Biochemist: The target is a Planctomycetota protein annotated "Signal peptide prediction", possibly just one domain of it: MRIIRYLWASPYTALGCLVGATALATGGSGKLVDGVWEFHGGAAVRFLNRLPLPNVAAITLGHSVIGRTAQALEDTRSHERVHVRQFERWGFFMGPAYLGCSVVLWLRGRDYYRDNPFEREAYAKQ

The starting nanobody, numbered sequentially along its chain, is: QVQLQESGGGLVQTGGSLRLSCKASGRDFKYYAMAWSRQAPGKQREFVASISSSYGYSYYSGSVKGRFTVSRDNAKETVYLQMNDLKPEDSAVYYCAALFGHYNYDDLDGFDYWGRGTQVTVSS

Here is the predicted structure of the unmutated complex.
């Protein structure tokens, strides 16, 4: 049921919408696309620059996506929608699961983003 | 894990055209963003064009926009740079680059893999 999936992912959606609100307040834009809030520009670019991958085009938080530009959102939409489904499955545990996988990969001398199972799934299904 | 080989460079007159090719060898070519850069003697490497890994969105530097077209063929694992209306200031060694995933495509510092380059010389 859709509402249960939204509620399960809602802590991350709230964070994404908070970042989105700062984007809107600082000259960025936002819109709802197929049940997912997409934000770009404004303060969202500074948020993206703070990530461990400072050149990332877009990132998913629950049922929200933060992108650098409108074109970045379009270019990555299929990829980020796989992440939305991952948030629907893992809910609150998505953050710890993703980061845990990355820590294990890093400790084993592997690429903690490229080899992360969540990222591999997103690239395979995009 | 990706090896890149550029080809198609050469000598051309002002106003002429060239098409550069960059053959990638390795796995997962379709998941790589691809870029072209160039470097003239005594100058810094500069961004020319890039193409995304998803829908093939392309990005261009201001100096080449409207004259150059980047494209990719995932089945042949090749990226192309069509260069039209060439000018002497376009003379440089042109490099192909690759980066896994979805990144800011006009930032060359993020690209992990680089080719050996191909010389383009535009005569007056």
């Amino acid at each position: 049921m859709r509402i249960i999936r939204y509620l399960w992912a809602s802590p991350y959606t709230a964070l994404g919408c908070l970042v989105g609100a700062t984007a809107l307040a600082t000259g960025g834009s936002g819109k709802l696309v197929d049940g997912v809030w997409e934000f770009h520009g404004g303060a969202a670019v500074r948020f993206l620059n703070r990530l461990p991958l400072p050149n990332v085009a877009a990132i998913t938080l629950g049922h929200s996506v933060i992108g650098r530009t409108a074109q970045a959102l379009e270019d990555t939409r299929s990829h980020e929608r796989v992440h939305v489904r991952q948030f629907e499955r893992w809910g609150f545990f998505m953050g710890p699961a993703y980061l845990g996988c990355s820590v294990v990969l890093w400790l084993r001398g592997r690429d903690y983003y490229r080899d992360n199972p969540f990222e591999r799934e997103a690239y395979a299904k995009q | 894990q990706v090896q890149l080989q550029e080809s198609g460079g050469g000598l051309v007159q002002t106003g002429g055209s060239l098409r550069l090719s960059c053959k990638a060898s390795g796995r997962d070519f379709k998941y790589y963003a691809m870029a072209w850069s160039r470097q003239a003697p005594g100058k810094q490497r500069e961004f020319v064009a890039s193409i995304s890994s998803s829908y093939g969105y392309s990005y261009y530097s201001g100096s080449v926009k409207g004259r150059f077209t980047v494209s990719r063929d995932n089945a042949k694992e090749t990226v192309y740079l069509q260069m039209n209306d060439l000018k002497p200031e376009d003379s440089a060694v042109y490099y192909c680059a690759a980066l896994f995933g979805h990144y800011n495509y006009d930032d060359l510092d993020g690209f992990d893999y680089w080719g050996r380059g191909t010389q383009v010389t535009v005569s007056s």

How does it sit?

Structural biologist: Its CDR2 lies against the target's helical Q71, E74 and D75. CDR3 reaches from the target's N55 loop to H79, R114 and Y123, and CDR1 also meets Y123. Every structure and binding effect here is a computer model's judgment, not a measurement.

Biochemist: What about Y to K at position 55, Y to F at 103 and G to F at 110?

Structural biologist: Y55 contacts target E74, D75 and S78, Y103 rests on target N55, and G110 has no steady partner. The result is a better predicted binder and becomes the working design. F103 nestles among target L53, N55, V56 and Y113, while F110 covers N55. K55 keeps only a backbone hydrogen bond to D75, and binder D107 releases N55. Added nonpolar packing may outweigh those losses, though no mutation is isolated.

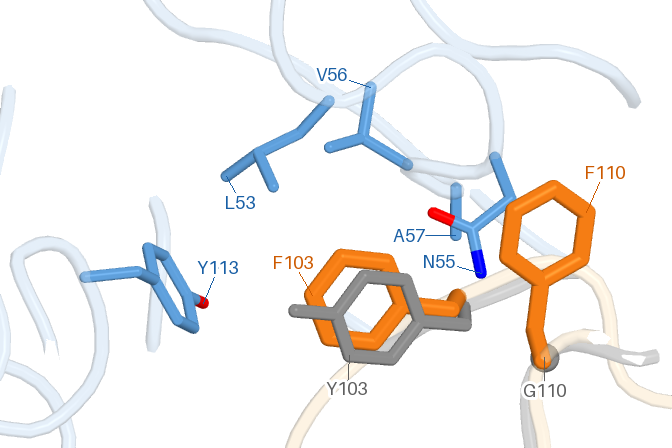
Y to F at 103 and G to F at 110, with old side chains gray, new ones orange, and target L53, N55, V56 and Y113 blue. These views use one predicted model apiece and draw its polar contacts as dashes; the text goes by what most predictions agree on, which may be fewer bonds.

Biochemist: And F to W at 103, N to S at 104 and Y to F at 105?

Structural biologist: F103 has those new contacts, N104 pairs backbones with target N55 and touches R68, and Y105 grazes target D75. This step comes out far behind in the prediction. The model cannot place the nanobody reliably; perhaps tryptophan is too bulky.

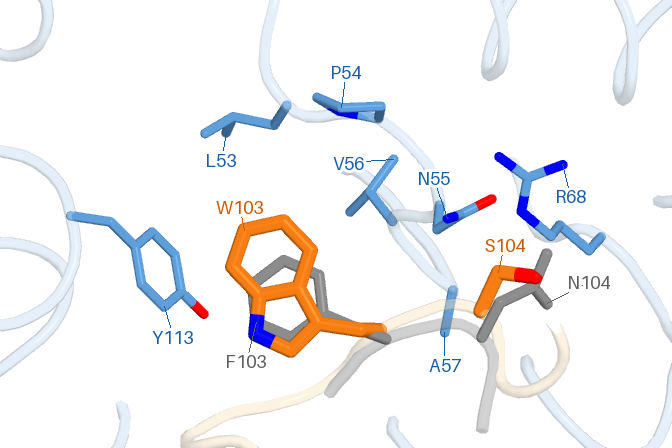
F to W at 103 and N to S at 104, near target N55, V56 and R68.

Biochemist: How about A to G at 33, S to F at 53 and D to R at 109?

Structural biologist: None of the old residues steadily touches the target. The mutations are predicted to strengthen binding greatly, and all carry forward. F53 lies against target Y123, K55 now leans on target E74 and D75, and F100 reaches target Y113, while Y59 and N104 lose some packing. The aromatic pairing is a plausible cause, but G33 and R109, still without partners, could help indirectly.

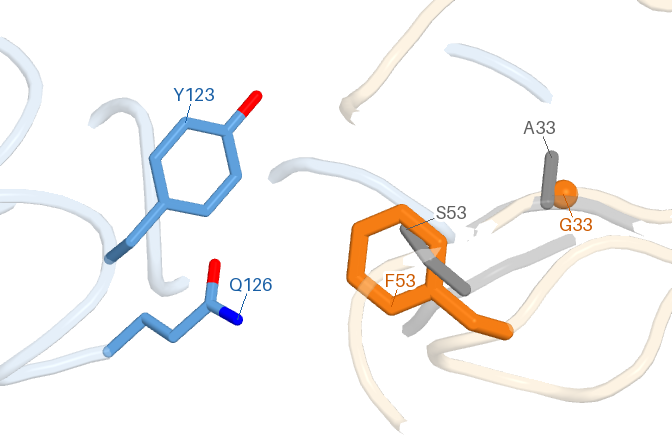
S to F at 53 and A to G at 33, with target Y123 and Q126.

Biochemist: Then R to E at 27, Y to R at 57 and F to L at 110?

Structural biologist: R27 brushes target R114, Y57 spans target Q71, E74 and D75 and hydrogen-bonds to E74, and F110 covers N55. The variant is far inferior by the score. R57 forms salt bridges with E74 and D75, but binder D28 and Y32 lose their links to R114, and S52 its bond to D75. Binder D112 also approaches the like-charged target D111. The new charge pairs apparently cannot compensate.

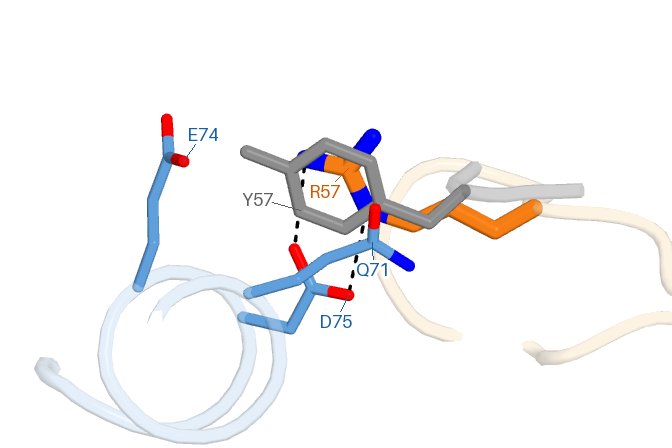
Y to R at 57, beside target Q71, E74 and D75.

Biochemist: What of Y to R at 31, Y to G at 59 and F to Y at 103?

Structural biologist: Y31 rests on target Y123 and bonds to its backbone, Y59 skims target Q71, and F103 sits against the N55 loop. This is a much poorer predicted binder. No dependable pose emerges. Losing the ring at 31 or burying a hydroxyl at 103 could be responsible.

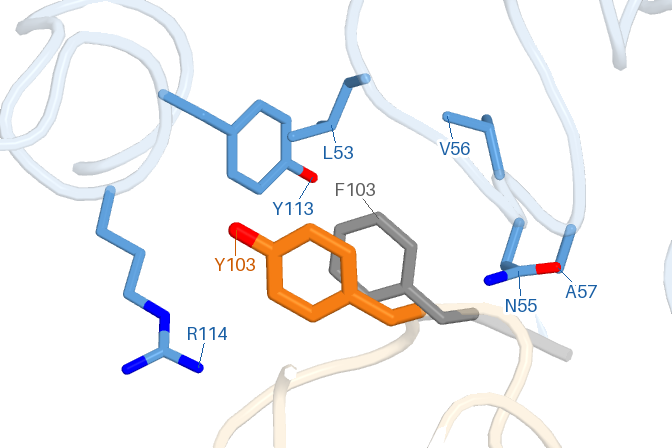
F to Y at 103, with target L53, N55, V56 and Y113.

Biochemist: Suppose we take F to Y at 100, H to M at 102 and F to H at 103.

Structural biologist: Alongside F103, F100 touches target Y113, R114 and Y123. H102 fits against target T76, H79 and Y123, hydrogen-bonding to Q126 and, through its backbone, to A57 and Y123. Binding is predicted to weaken sharply. The docking becomes uncertain, perhaps because so much of CDR3's contact surface changes together.

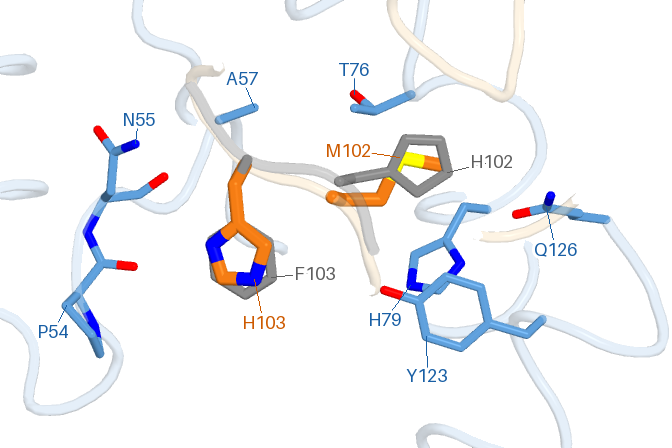
H to M at 102 and F to H at 103, near target N55, H79, Y123 and Q126.

Biochemist: And S to R at 54, Y to F at 57 and L to H at 99?

Structural biologist: S54 bonds to the backbone of target D75, Y57 bonds to E74, and L99 hardly reaches N55. The working design stays far ahead in the prediction. The variant's placement is unresolved, but phenylalanine lacks the hydroxyl for E74, and arginine may crowd the helix.

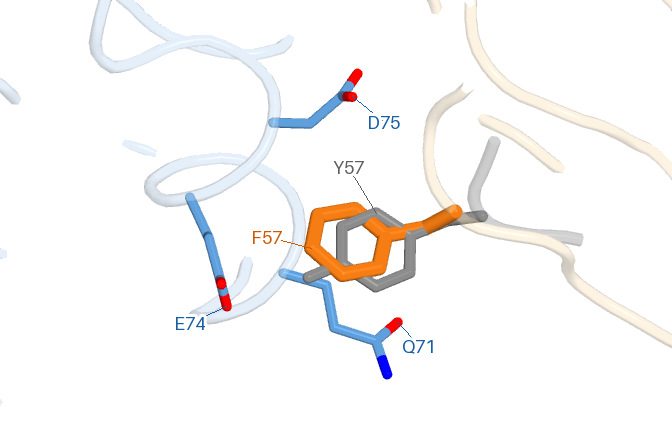
Y to F at 57, facing target Q71, E74 and D75.

Biochemist: What about Y to H at 59, F to L at 100 and H to L at 102?

Structural biologist: Y59 is peripheral, while F100 and H102 both press on target Y123. By the score, this is greatly inferior. L102 keeps the backbone bonds and packing but loses target Q126, and L100 holds only R114. The CDR1 links to R114 also go, and F103 leaves L53. Leucine seems to replace neither the broad ring nor the polar one.

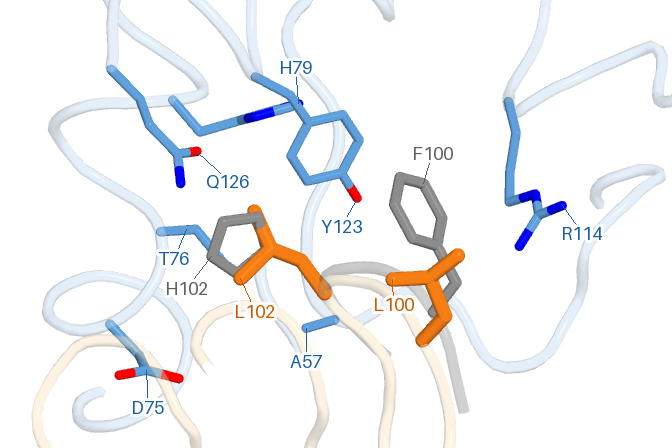
H to L at 102 and F to L at 100, with target H79, R114, Y123 and Q126.

Biochemist: How do F to P at 100, H to P at 102 and F to Y at 103 fare?

Structural biologist: The old residues bridge the target's N55 loop and Y123. Their replacements fall far behind in the prediction. There is no trustworthy complex to inspect, but proline restricts the backbone and lacks an amide hydrogen, which could disrupt pairing with target A57.

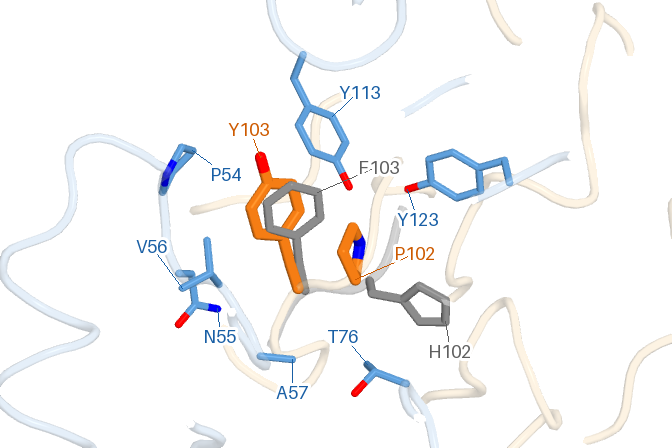
H to P at 102 and F to Y at 103, near target N55, A57 and Y123.

Biochemist: And F to H at 100, G to K at 101 and F to L at 103?

Structural biologist: G101 lightly touches target Y123, while the phenylalanines share target Y113. We get a far poorer predicted binder. Its orientation is unclear; possibly lysine finds no room and the smaller replacements pack less well.

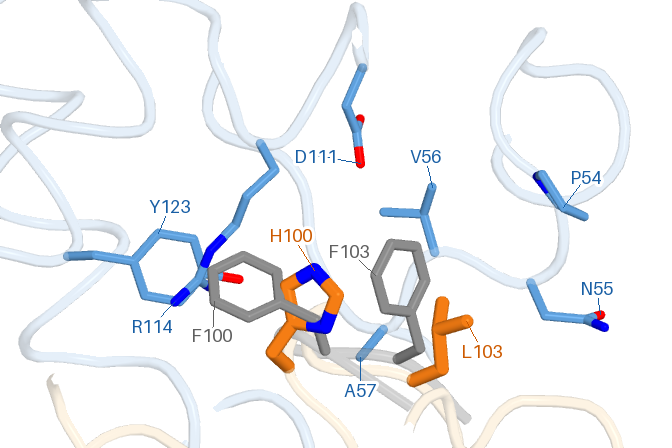
F to L at 103 and F to H at 100, with target N55, V56, R114 and Y123.

Biochemist: What happens with R to S at 27, S to D at 54 and F to M at 110?

Structural biologist: R27 is marginal, S54 bonds to target D75, and F110 lies on N55. These are predicted to weaken binding considerably. M110 packs against target P54 and N55, but D54 only skims D75, and Y31 loses its bond to Y123. Repulsion between the aspartates may contribute.

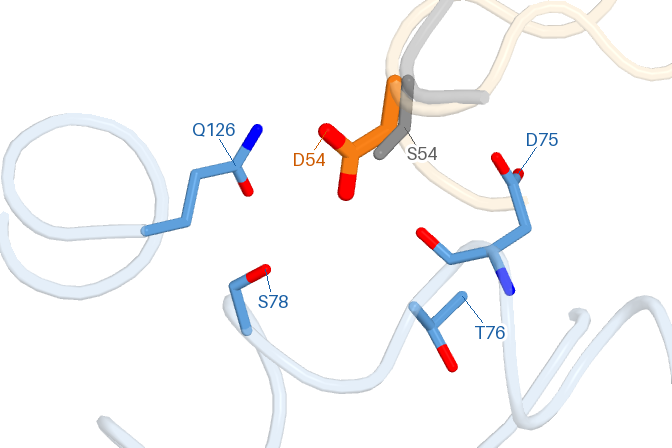
S to D at 54, near target D75, S78 and Q126.

Biochemist: Then G to N at 56, L to A at 99 and F to Y at 100?

Structural biologist: G56 and L99 just brush target D75 and N55 respectively, and F100 reaches from Y113 to Y123. The variant is much inferior by the score. Y100 misses target Y113, A99 loses contact, and F103 slips off L53. Such small shifts don't fully explain the drop.

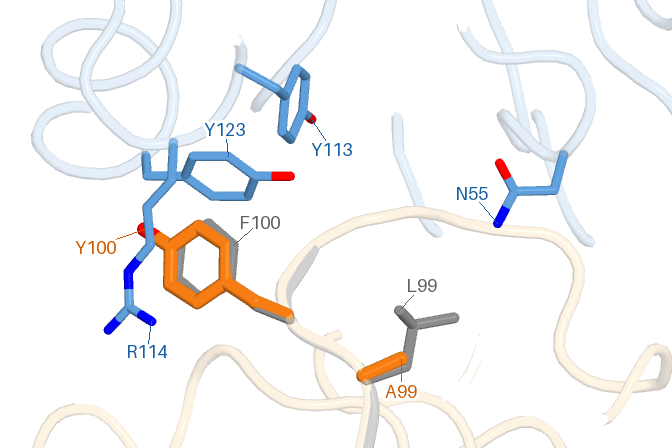
F to Y at 100 and L to A at 99, with target N55, Y113, R114 and Y123.

Biochemist: What of Y to F at 32, Y to N at 57 and G to V at 101?

Structural biologist: Y32 bonds to target R114, Y57 lines the acidic helix, and G101 sits by Y123. The prediction puts this far behind. The model settles on no convincing arrangement, and the lost hydroxyls or crowding by valine might each matter.

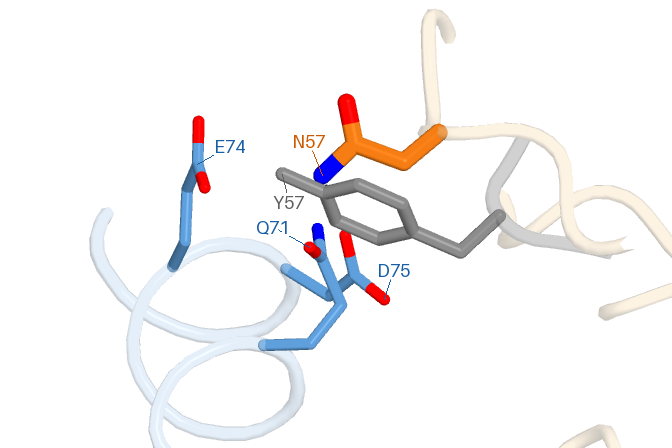
Y to N at 57, beside target Q71, E74 and D75.

Biochemist: And F to I at 100, F to Y at 103 and F to A at 110?

Structural biologist: F100 lies by target R114, and the other rings meet N55. Predicted binding weakens greatly. With the pose in doubt, reduced aromatic packing is only a guess at the cause.

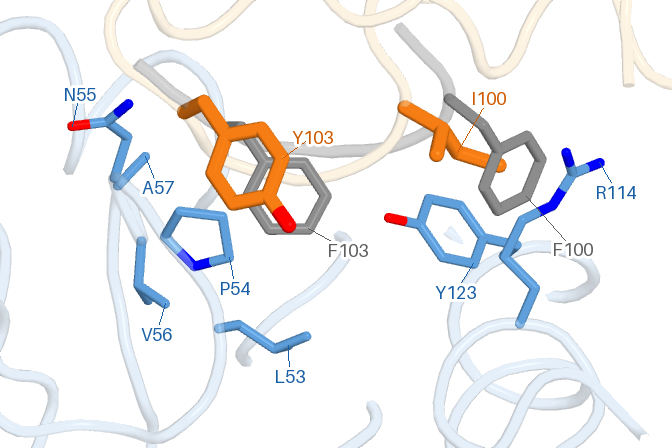
F to Y at 103 and F to I at 100, near target L53, N55, R114 and Y123.

Biochemist: How about F to L at 100, F to W at 103 and N to G at 104?

Structural biologist: Both rings touch target Y113, and N104 contacts N55 and R68. This makes a much poorer predicted binder. No reliable binding mode appears; altered ring sizes or a floppier loop may spoil the fit.

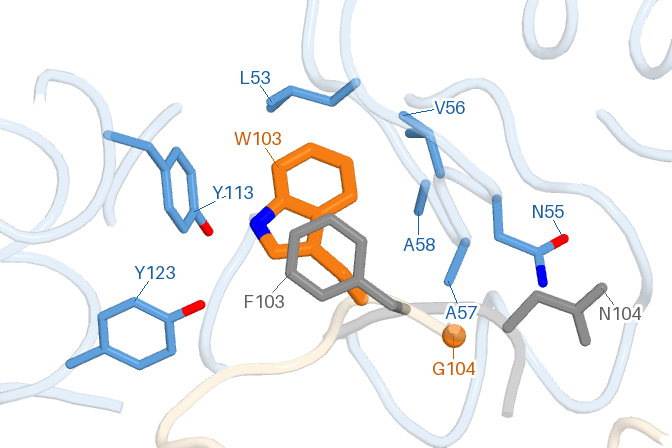
F to W at 103 and N to G at 104, with target L53, N55, V56 and Y113.

Biochemist: Which design is best overall?

Structural biologist: The working design from the third step, carrying G33, F53, K55, F103, R109 and F110. It is a far better predicted binder than the start, with a confidently modelled interface: QVQLQESGGGLVQTGGSLRLSCKASGRDFKYYGMAWSRQAPGKQREFVASISFSKGYSYYSGSVKGRFTVSRDNAKETVYLQMNDLKPEDSAVYYCAALFGHFNYDDLRFFDYWGRGTQVTVSS

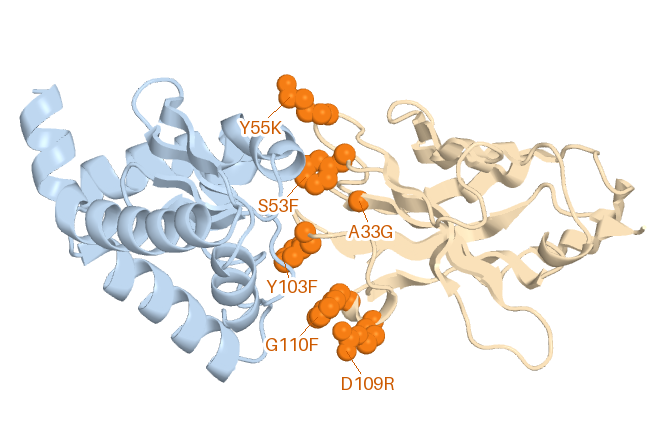
The final complex, with the target pale blue, the binder pale orange and side chains that differ from the start as orange spheres.

Biochemist: So what does this target want?

Structural biologist: The predictions favor aromatic packing: binder F103 and F110 on the target's N55 loop, and Y31, F53 and F100 around target Y123. Binder H102 supplies a polar ring for target Q126 and, with N104, backbone pairing to the loop. The acidic helix suits the binder's hydroxyl-bearing S52, S54 and Y57, with K55 alongside, while target R114 takes binder D28 and Y32.

They disfavor replacing F100, H102, F103 or Y57, enlarging G101, and putting charge at 54. Since mutations always come in groups, these preferences are inferred, and real binding remains unknown.